Engineer: The target is dCTP deaminase, and a minibinder is being designed against it.
Target sequence: MKIPDHLIKDYIKLGRIKISPKFDEKDLRPVGLRVHLGDEILFYEPNQVIDLSSNKFPKYTKVNISKKSFELKPGQFILGHTKERITTDKNILCELDGRSSIARLGLSVHVSAKILDGTFEGNHSGVLEIYNHSNVTYLLKAGIPIGCVTFELLLDKVSGKSKINYKIINKLVSAEGYK
Starting design: DDEYYRYAAQKNFLDDMIVLIFLARMAGGDLAAFRRLAEAYYRRHGRSISRRLLDAIFREYRRDPGMRVRDLFRFLRREGLLDDLAAASRDRRR

Structure prediction before any mutation:
Amino acid sequence: MKIPDHLIKDYIKLGRIKISPKFDEKDLRPVGLRVHLGDEILFYEPNQVIDLSSNKFPKYTKVNISKKSFELKPGQFILGHTKERITTDKNILCELDGRSSIARLGLSVHVSAKILDGTFEGNHSGVLEIYNHSNVTYLLKAGIPIGCVTFELLLDKVSGKSKINYKIINKLVSAEGYK
Amino acid sequence: DDEYYRYAAQKNFLDDMIVLIFLARMAGGDLAAFRRLAEAYYRRHGRSISRRLLDAIFREYRRDPGMRVRDLFRFLRREGLLDDLAAASRDRRR
Repeated sequence: MKIPDHLIKDYIKLGRIKISPKFDEKDLRPVGLRVHLGDEILFYEPNQVIDLSSNKFPKYTKVNISKKSFELKPGQFILGHTKERITTDKNILCELDGRSSIARLGLSVHVSAKILDGTFEGNHSGVLEIYNHSNVTYLLKAGIPIGCVTFELLLDKVSGKSKINYKIINKLVSAEGYK
Repeated sequence: DDEYYRYAAQKNFLDDMIVLIFLARMAGGDLAAFRRLAEAYYRRHGRSISRRLLDAIFREYRRDPGMRVRDLFRFLRREGLLDDLAAASRDRRR
């Protein structure tokens, strides 16, 4: 069951949903909470051939954008993260979605990986899989509104821990960190 | 409303109100179906709920099928049923 805005507020007040830094009320949408681009960008280096059946992962460059913008060129894929760190109880599922205004610019913000089950482990910064489908170069700055998260009440608590093999919670990691 | 948050802070109380409204909708006007679904929910969590409380909630839902969680809370307060639901909502700390 999707949790609407007034119940999201109740769950936040009760500490069953925790958002850090504290959310701005203008970011609360009827069925979700607007999220913002964090200050780290990661992109895979070009001209690599990786056998997906191997244990090898592509080399990457990580860039901090807290003081400068990033040029996202047509056809470029990057990893980013949400500024917000999210914790939920084990019966509250957090999911990432886009924004219609961002989507209309030809930017996707996830690639079929919208479930944020890392929020059950606490202080989870959502990973953004950003692709520029357009013919326009966009400047990305830390703190821009980039997407939305939704919350669902589950019938039961999840029985297991997240299978995410993150070595560092609250930091952007490559696909290798997922192993 | 401070009273609302005092009850909502009790473990499962808010979640149970949300679930009970949802199960009342799924029951399609059938009280026996609502009882079965609600009793299964509580049993799955190692808790129980009285049929008297379920029947009162379902009767109010039938009168106001557009009720929100705060409307259910006000009904339970008006009928003196808040502590009955609070007792059903408590984890069995054992």

Analyst: Nothing here has been measured in a binding experiment; the structures and the effects on binding are all computed predictions.

Engineer: For my report I need a short answer: what is the expected effect of lysine 11 to proline together with phenylalanine 22 to lysine on binding?

Analyst: Both positions are on the binder's helix 2. Lys11 sits close to the target's Lys157, a like charge, and Phe22 packs against the target's Met1. The pair is expected to enhance binding, so both substitutions enter the current lead. Pro11 makes no steady contact with the target, while Lys22 still packs against Met1. Relief of the repulsion between the two lysines is a likely contributor, though the pair was not separated.

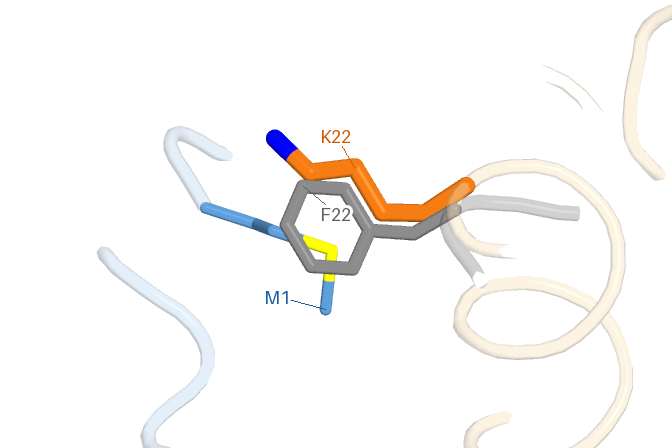
Phenylalanine 22 to lysine, with the old side chain in gray, the new one in orange and the target's Met1 in blue. Throughout, dashed lines are the polar contacts of just the one model drawn; the text follows the consensus of the predictions, so the two can differ.

Engineer: What happens to binding if we go with alanine 8 to proline and arginine 44 to aspartate?

Analyst: In the current lead, Ala8 on helix 1 packs against the target's Leu14. Arg44 on helix 3 packs against the target's Leu155 and forms a salt bridge with its Asp156. Binding is predicted to get much weaker, and the current lead stands. The model no longer settles on a trustworthy docked arrangement, so no new contacts can be read. One probable factor is charge: Asp44 would put a negative group where Arg44 paired with a negative one.

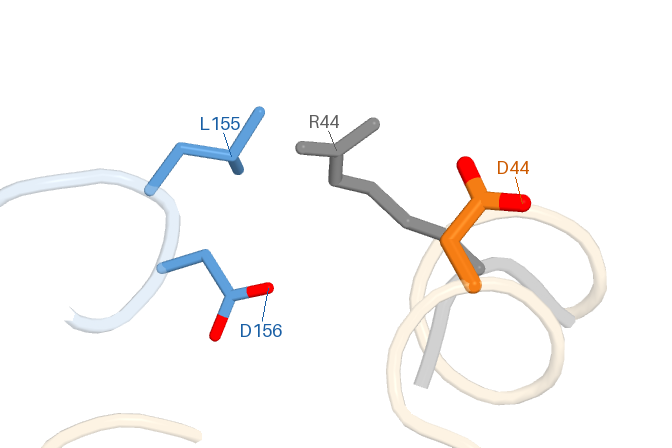
Arginine 44 to aspartate, shown with the target's Leu155 and Asp156.

Engineer: Explain what alanine 8 to phenylalanine, combined with arginine 44 to glutamate, does to the binding of the binder.

Analyst: The starting contacts are the same: Ala8 on the target's Leu14, Arg44 on its Leu155 and Asp156. The pair is predicted to impair binding, and neither substitution is kept. Phe8 reaches both Asp10 and Leu14 of the target, but Glu44 only grazes Leu155 and has no salt bridge. The binder's Tyr4 also loses its hydrogen bond to, and packing against, the target's Asp10. The lost charge pairing at position 44 probably contributes, but the bulk of Phe8 could matter too.

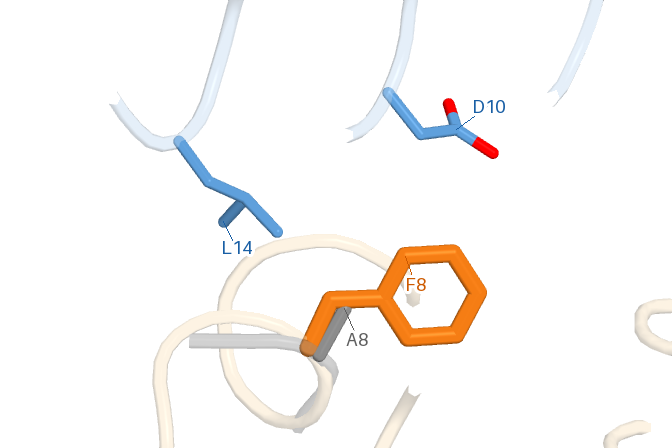
Alanine 8 to phenylalanine, shown with the target's Asp10 and Leu14.

Engineer: In brief, what is the expected effect of leucine 14 to tyrosine plus arginine 68 to histidine on binding?

Analyst: The binder's Leu14, on helix 2, packs against the target's Tyr11, and Arg68, in a loop, makes only marginal contact with the target's His6. The pair is expected to diminish binding severely, so the current lead is unchanged. No reliable docked arrangement remains from which to read contacts. Tyrosine is larger and more polar than leucine, which may suit this spot poorly.

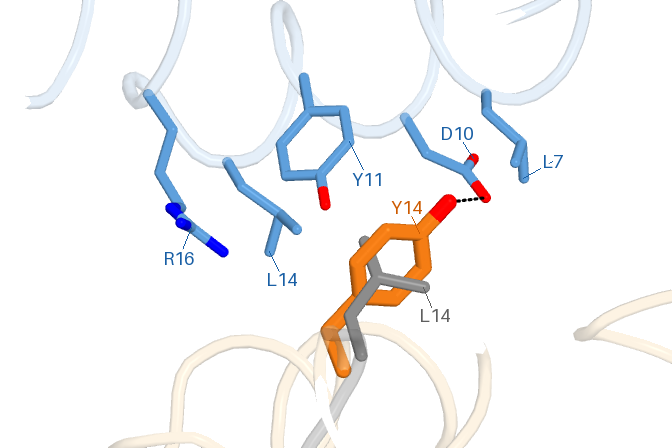
Leucine 14 to tyrosine, shown with the target's Leu7, Asp10, Tyr11, Leu14 and Arg16.

Engineer: What happens to binding with isoleucine 18 to threonine and valine 69 to methionine?

Analyst: Ile18, on helix 2, packs against four target residues: Met1, Leu7, Tyr11 and Leu153. Val69, on helix 5, packs against Leu7. Binding is predicted to get weaker, and both substitutions are dropped. Thr18 keeps Met1 and Leu153 but loses Leu7 and Tyr11, whereas Met69 still packs against Leu7. The likelier culprit is threonine, which is smaller and more polar than isoleucine.

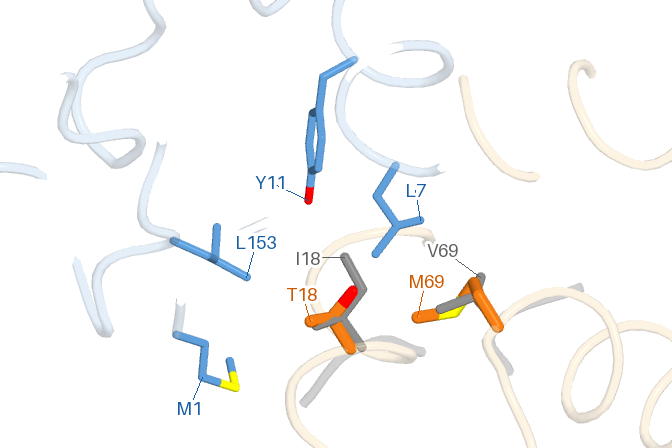
Isoleucine 18 to threonine and valine 69 to methionine, shown with the target's Met1, Leu7, Tyr11 and Leu153.

Engineer: Explain what aspartate 15 to glutamate and histidine 45 to tyrosine do to binding.

Analyst: Asp15, on helix 2, hydrogen-bonds to the target's Tyr11 and Asn91, forms a salt bridge with its Arg16 and packs against its Leu153. His45, on helix 3, hydrogen-bonds to the backbone of the target's Leu155. Together the substitutions are predicted to impair binding, so the current lead holds. Glu15 keeps the salt bridge and the Tyr11 hydrogen bond but loses the one to Asn91. Tyr45 keeps its backbone hydrogen bond and adds packing on Asp156, while the binder's Arg44 loses its salt bridge there. Glutamate's extra length may fit this network less well.

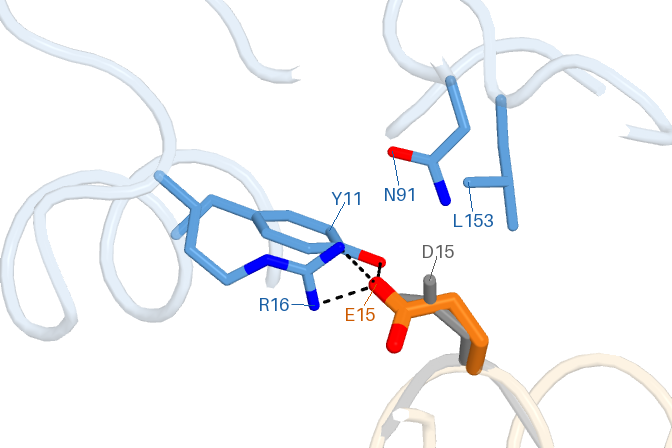
Aspartate 15 to glutamate, shown with the target's Tyr11, Arg16, Asn91 and Leu153.

Engineer: A short answer again: what effect on binding is expected from leucine 14 to alanine with arginine 68 to proline?

Analyst: As before, the binder's Leu14 packs against the target's Tyr11 and Arg68 makes slight contact with His6. The pair is expected to diminish binding severely, and it is not carried forward. Once more the model gives no dependable docked arrangement. Alanine offers much less nonpolar surface than leucine, a plausible reason, although position 68 changed as well.

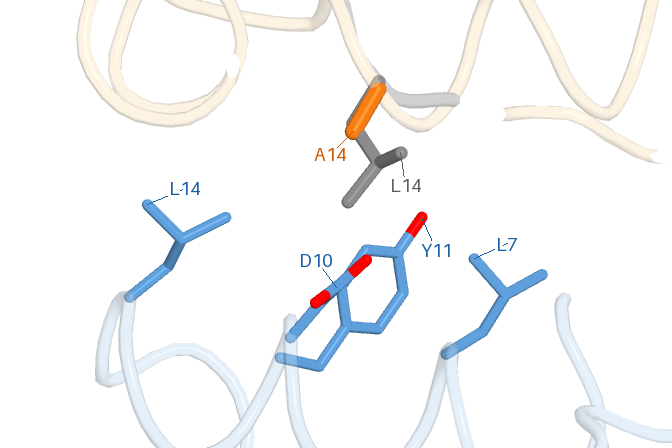
Leucine 14 to alanine, shown with the target's Leu7, Asp10, Tyr11 and Leu14.

Engineer: And what happens to binding if we go with valine 19 to serine and arginine 70 to glutamate?

Analyst: Val19, on helix 2, has only a light touch on the target's Met1. Arg70, on helix 5, forms a salt bridge with the target's Asp10. Binding is predicted to get much weaker, leaving the current lead in place. Ser19 lightly touches Met1 and Leu153, and Glu70 has no steady contact. Reversing the charge opposite Asp10 is the probable main problem.

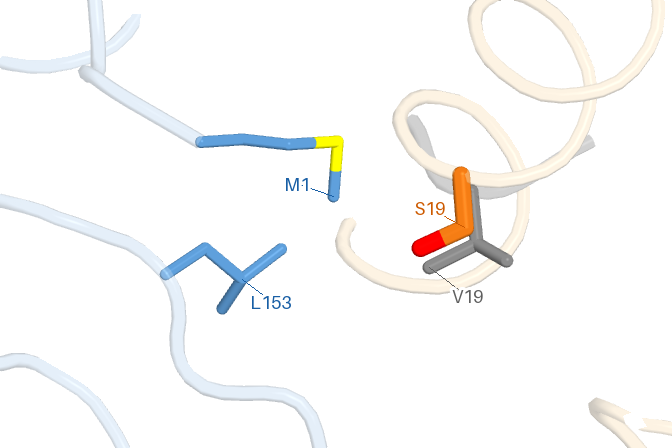
Valine 19 to serine, shown with the target's Met1 and Leu153.

Engineer: Explain what alanine 9 to glutamate and arginine 70 to glutamine do to the binder's binding.

Analyst: Ala9, on helix 1, is at the fringe of the target's Leu14, and Arg70 holds its salt bridge with Asp10. The pair is predicted to impair binding, so neither substitution is adopted. Glu9 stays at the fringe, Gln70 has no steady contact, and the binder's Arg44 loses its packing on the target's Leu155. Glutamine is uncharged and cannot replace the salt bridge, which likely accounts for part of the loss.

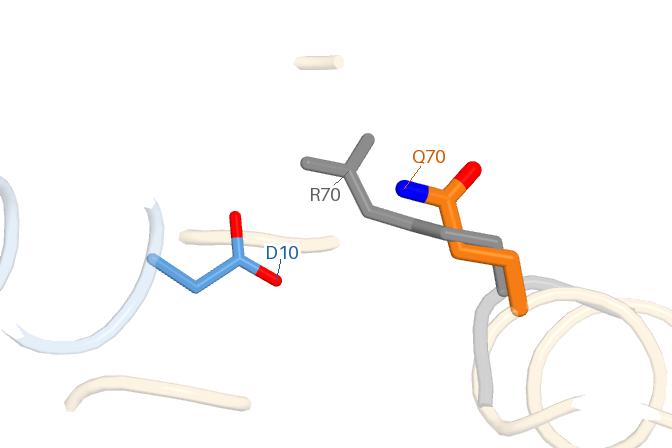
Arginine 70 to glutamine, shown with the target's Asp10.

Engineer: For the report, what is the expected effect of tyrosine 5 to aspartate and methionine 67 to phenylalanine?

Analyst: Tyr5, on helix 1, hydrogen-bonds to the target's Asp10 and packs against its Lys13. Met67, in a loop, has no steady contact. The pair is expected to diminish binding, and the current lead remains. Asp5 gains a salt bridge with Lys13 and still packs there, but the hydrogen bond to Asp10 is gone; Phe67 touches nothing steadily. An added negative charge near Asp10 may offset the new salt bridge.

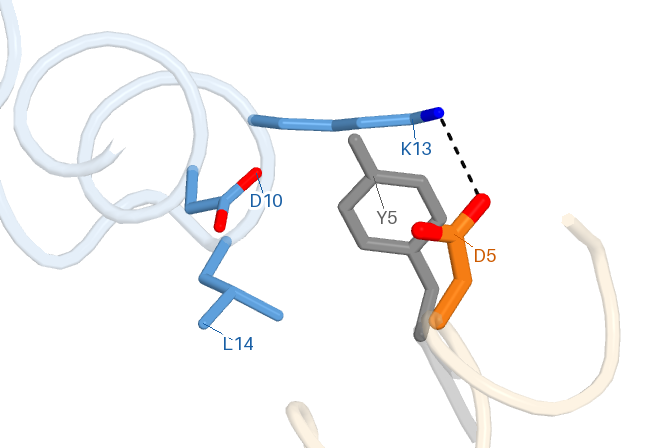
Tyrosine 5 to aspartate, shown with the target's Asp10, Lys13 and Leu14.

Engineer: What happens to binding if lysine 22 goes to phenylalanine and histidine 45 to glutamine?

Analyst: Lys22 packs against the target's Met1, and His45 hydrogen-bonds to the backbone of Leu155. Nothing much, by prediction: binding is roughly unchanged, and the current lead keeps Lys22 and His45. Phe22 packs against Met1 just as lysine does. Gln45 merely brushes Leu155 and Asp156, and the binder's Arg44 loses its packing on Leu155. Met1 seems to accept either side chain at position 22, perhaps because both offer nonpolar surface.

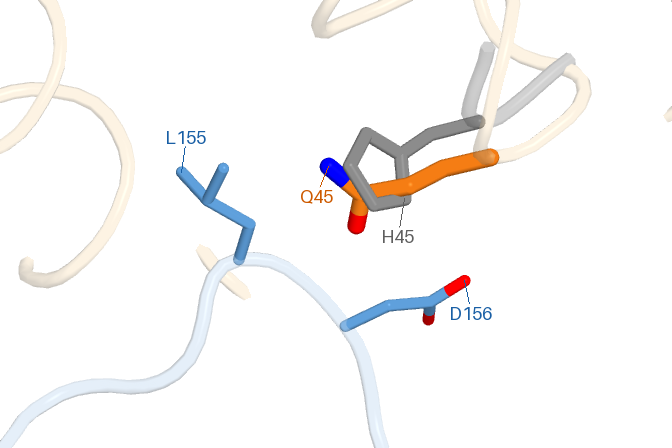
Histidine 45 to glutamine, shown with the target's Leu155 and Asp156.

Engineer: Explain what tyrosine 5 to phenylalanine, with glutamine 10 to asparagine, does to binding.

Analyst: Tyr5 has its hydrogen bond to the target's Asp10 and its packing on Lys13; Gln10, in a loop, has no steady contact. The pair is predicted to enhance binding, and both substitutions join the current lead. Phe5 gives up the hydrogen bond but packs against Asp10, Lys13 and Leu14 of the target. Asn10 makes no steady contact. Elsewhere, Pro11 gains a backbone hydrogen bond to, and packing on, the target's Arg16, and Arg68 now packs on His6. Phenylalanine's nonpolar ring probably suits Leu14, but the share owed to Asn10 is unknown.

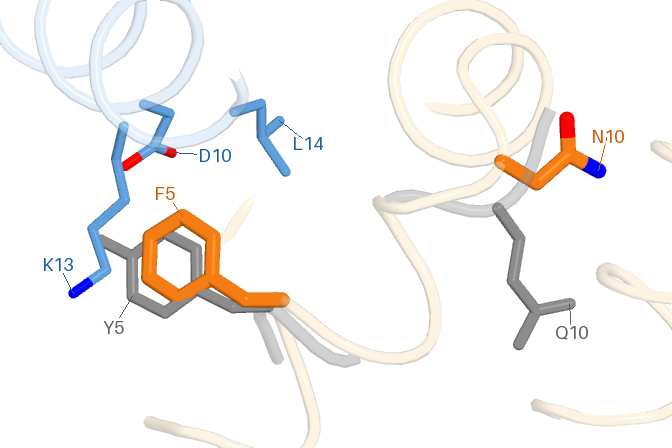
Tyrosine 5 to phenylalanine and glutamine 10 to asparagine, shown with the target's Asp10, Lys13 and Leu14.

Engineer: Briefly, what is the expected effect on binding of phenylalanine 5 to methionine and arginine 70 to phenylalanine?

Analyst: Phe5 packs against the target's Asp10, Lys13 and Leu14, and Arg70 forms its salt bridge with Asp10. The pair is expected to diminish binding, so the current lead retains Phe5 and Arg70. Met5 keeps Lys13 and Leu14 but loses Asp10, and Phe70 has no steady contact. His45 also loses its hydrogen bond to the Leu155 backbone, and Arg68 its packing on His6. The missing charge at position 70 is a likely cause, perhaps along with the missing aromatic ring at position 5.

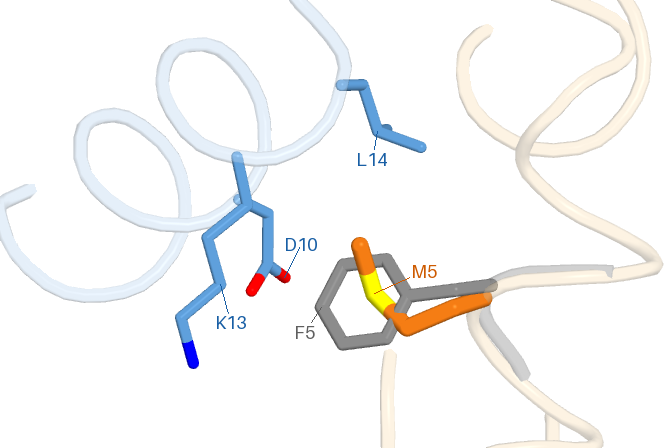
Phenylalanine 5 to methionine, shown with the target's Asp10, Lys13 and Leu14.

Engineer: What happens to binding if we go with methionine 26 to glutamine and alanine 33 to arginine?

Analyst: Neither Met26, on helix 2, nor Ala33, on helix 3, has steady contact with the target. Binding is predicted to improve, and both substitutions enter the current lead. Gln26 and Arg33 make no steady contact either, and the binder's Tyr41 even loses its packing on the target's Leu155. The contacts do not explain the gain.

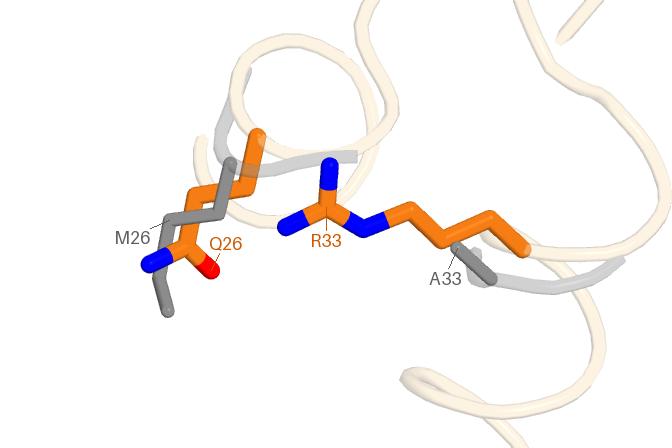
Methionine 26 to glutamine and alanine 33 to arginine, with no target residue close enough to be drawn.

Engineer: Explain what proline 11 to tryptophan and arginine 70 to tyrosine do to binding.

Analyst: Pro11 hydrogen-bonds through its backbone to the target's Arg16 and packs against it, while Arg70 keeps its salt bridge with Asp10. The pair is predicted to impair binding, and neither substitution is kept. Trp11 and Tyr70 both lack steady contacts. Tyrosine carries no positive charge to pair with Asp10, a likely part of the loss; tryptophan's bulk may also matter.

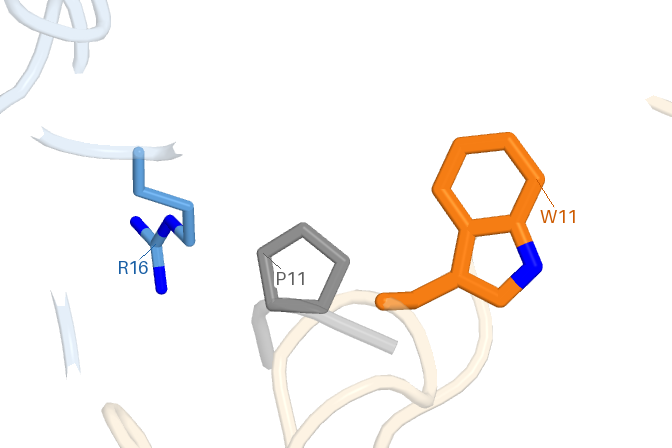
Proline 11 to tryptophan, shown with the target's Arg16.

Engineer: Which design is the overall best, then?

Analyst: It is the current lead as it now stands, with Phe5, Asn10, Pro11, Lys22, Gln26 and Arg33. Its predicted binding is far better than that of the starting design, and its modelled interface is confident.
Final design: DDEYFRYAANPNFLDDMIVLIKLARQAGGDLARFRRLAEAYYRRHGRSISRRLLDAIFREYRRDPGMRVRDLFRFLRREGLLDDLAAASRDRRR

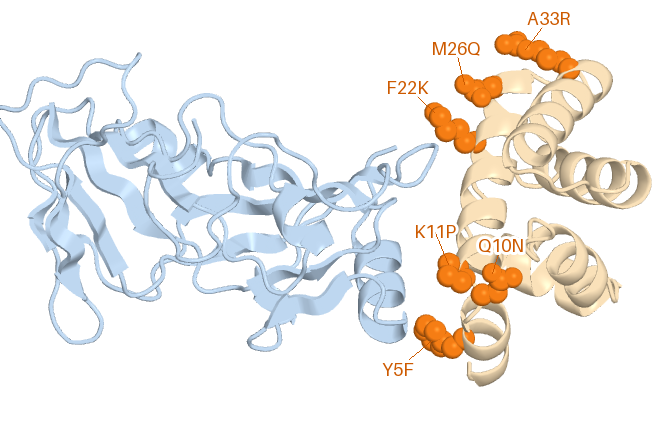
The whole final complex, with the target in pale blue, the binder in pale orange and the side chains that differ from the start as orange spheres.

Engineer: What does this target want from a binder?

Analyst: The predictions favor a nonpolar core on helix 2, with Leu14 on the target's Tyr11 and Ile18 across Met1, Leu7, Tyr11 and Leu153. Smaller or more polar side chains there coincide with losses. Beside that core, Asp15 is favored over glutamate for Tyr11, Asn91 and Arg16, though that comparison included a change at position 45.

Charge matters around it. Arg70 should stay positive opposite the target's Asp10: glutamate, glutamine, phenylalanine and tyrosine all lose the salt bridge and accompany weaker predicted binding, always with a second substitution. Arg44, near Asp156, should not become acidic, with the caveat that position 8 changed in both tests.

Position 5 favors an aromatic ring, with phenylalanine ahead of tyrosine, while aspartate and methionine fare worse in their pairs. At position 11, proline looks preferable to lysine near Lys157, and to bulky tryptophan. Position 22 tolerates lysine or phenylalanine on Met1. Finally, Gln26 and Arg33 show that a predicted gain can come without any new contact, so positions away from the interface deserve testing too, ideally one at a time.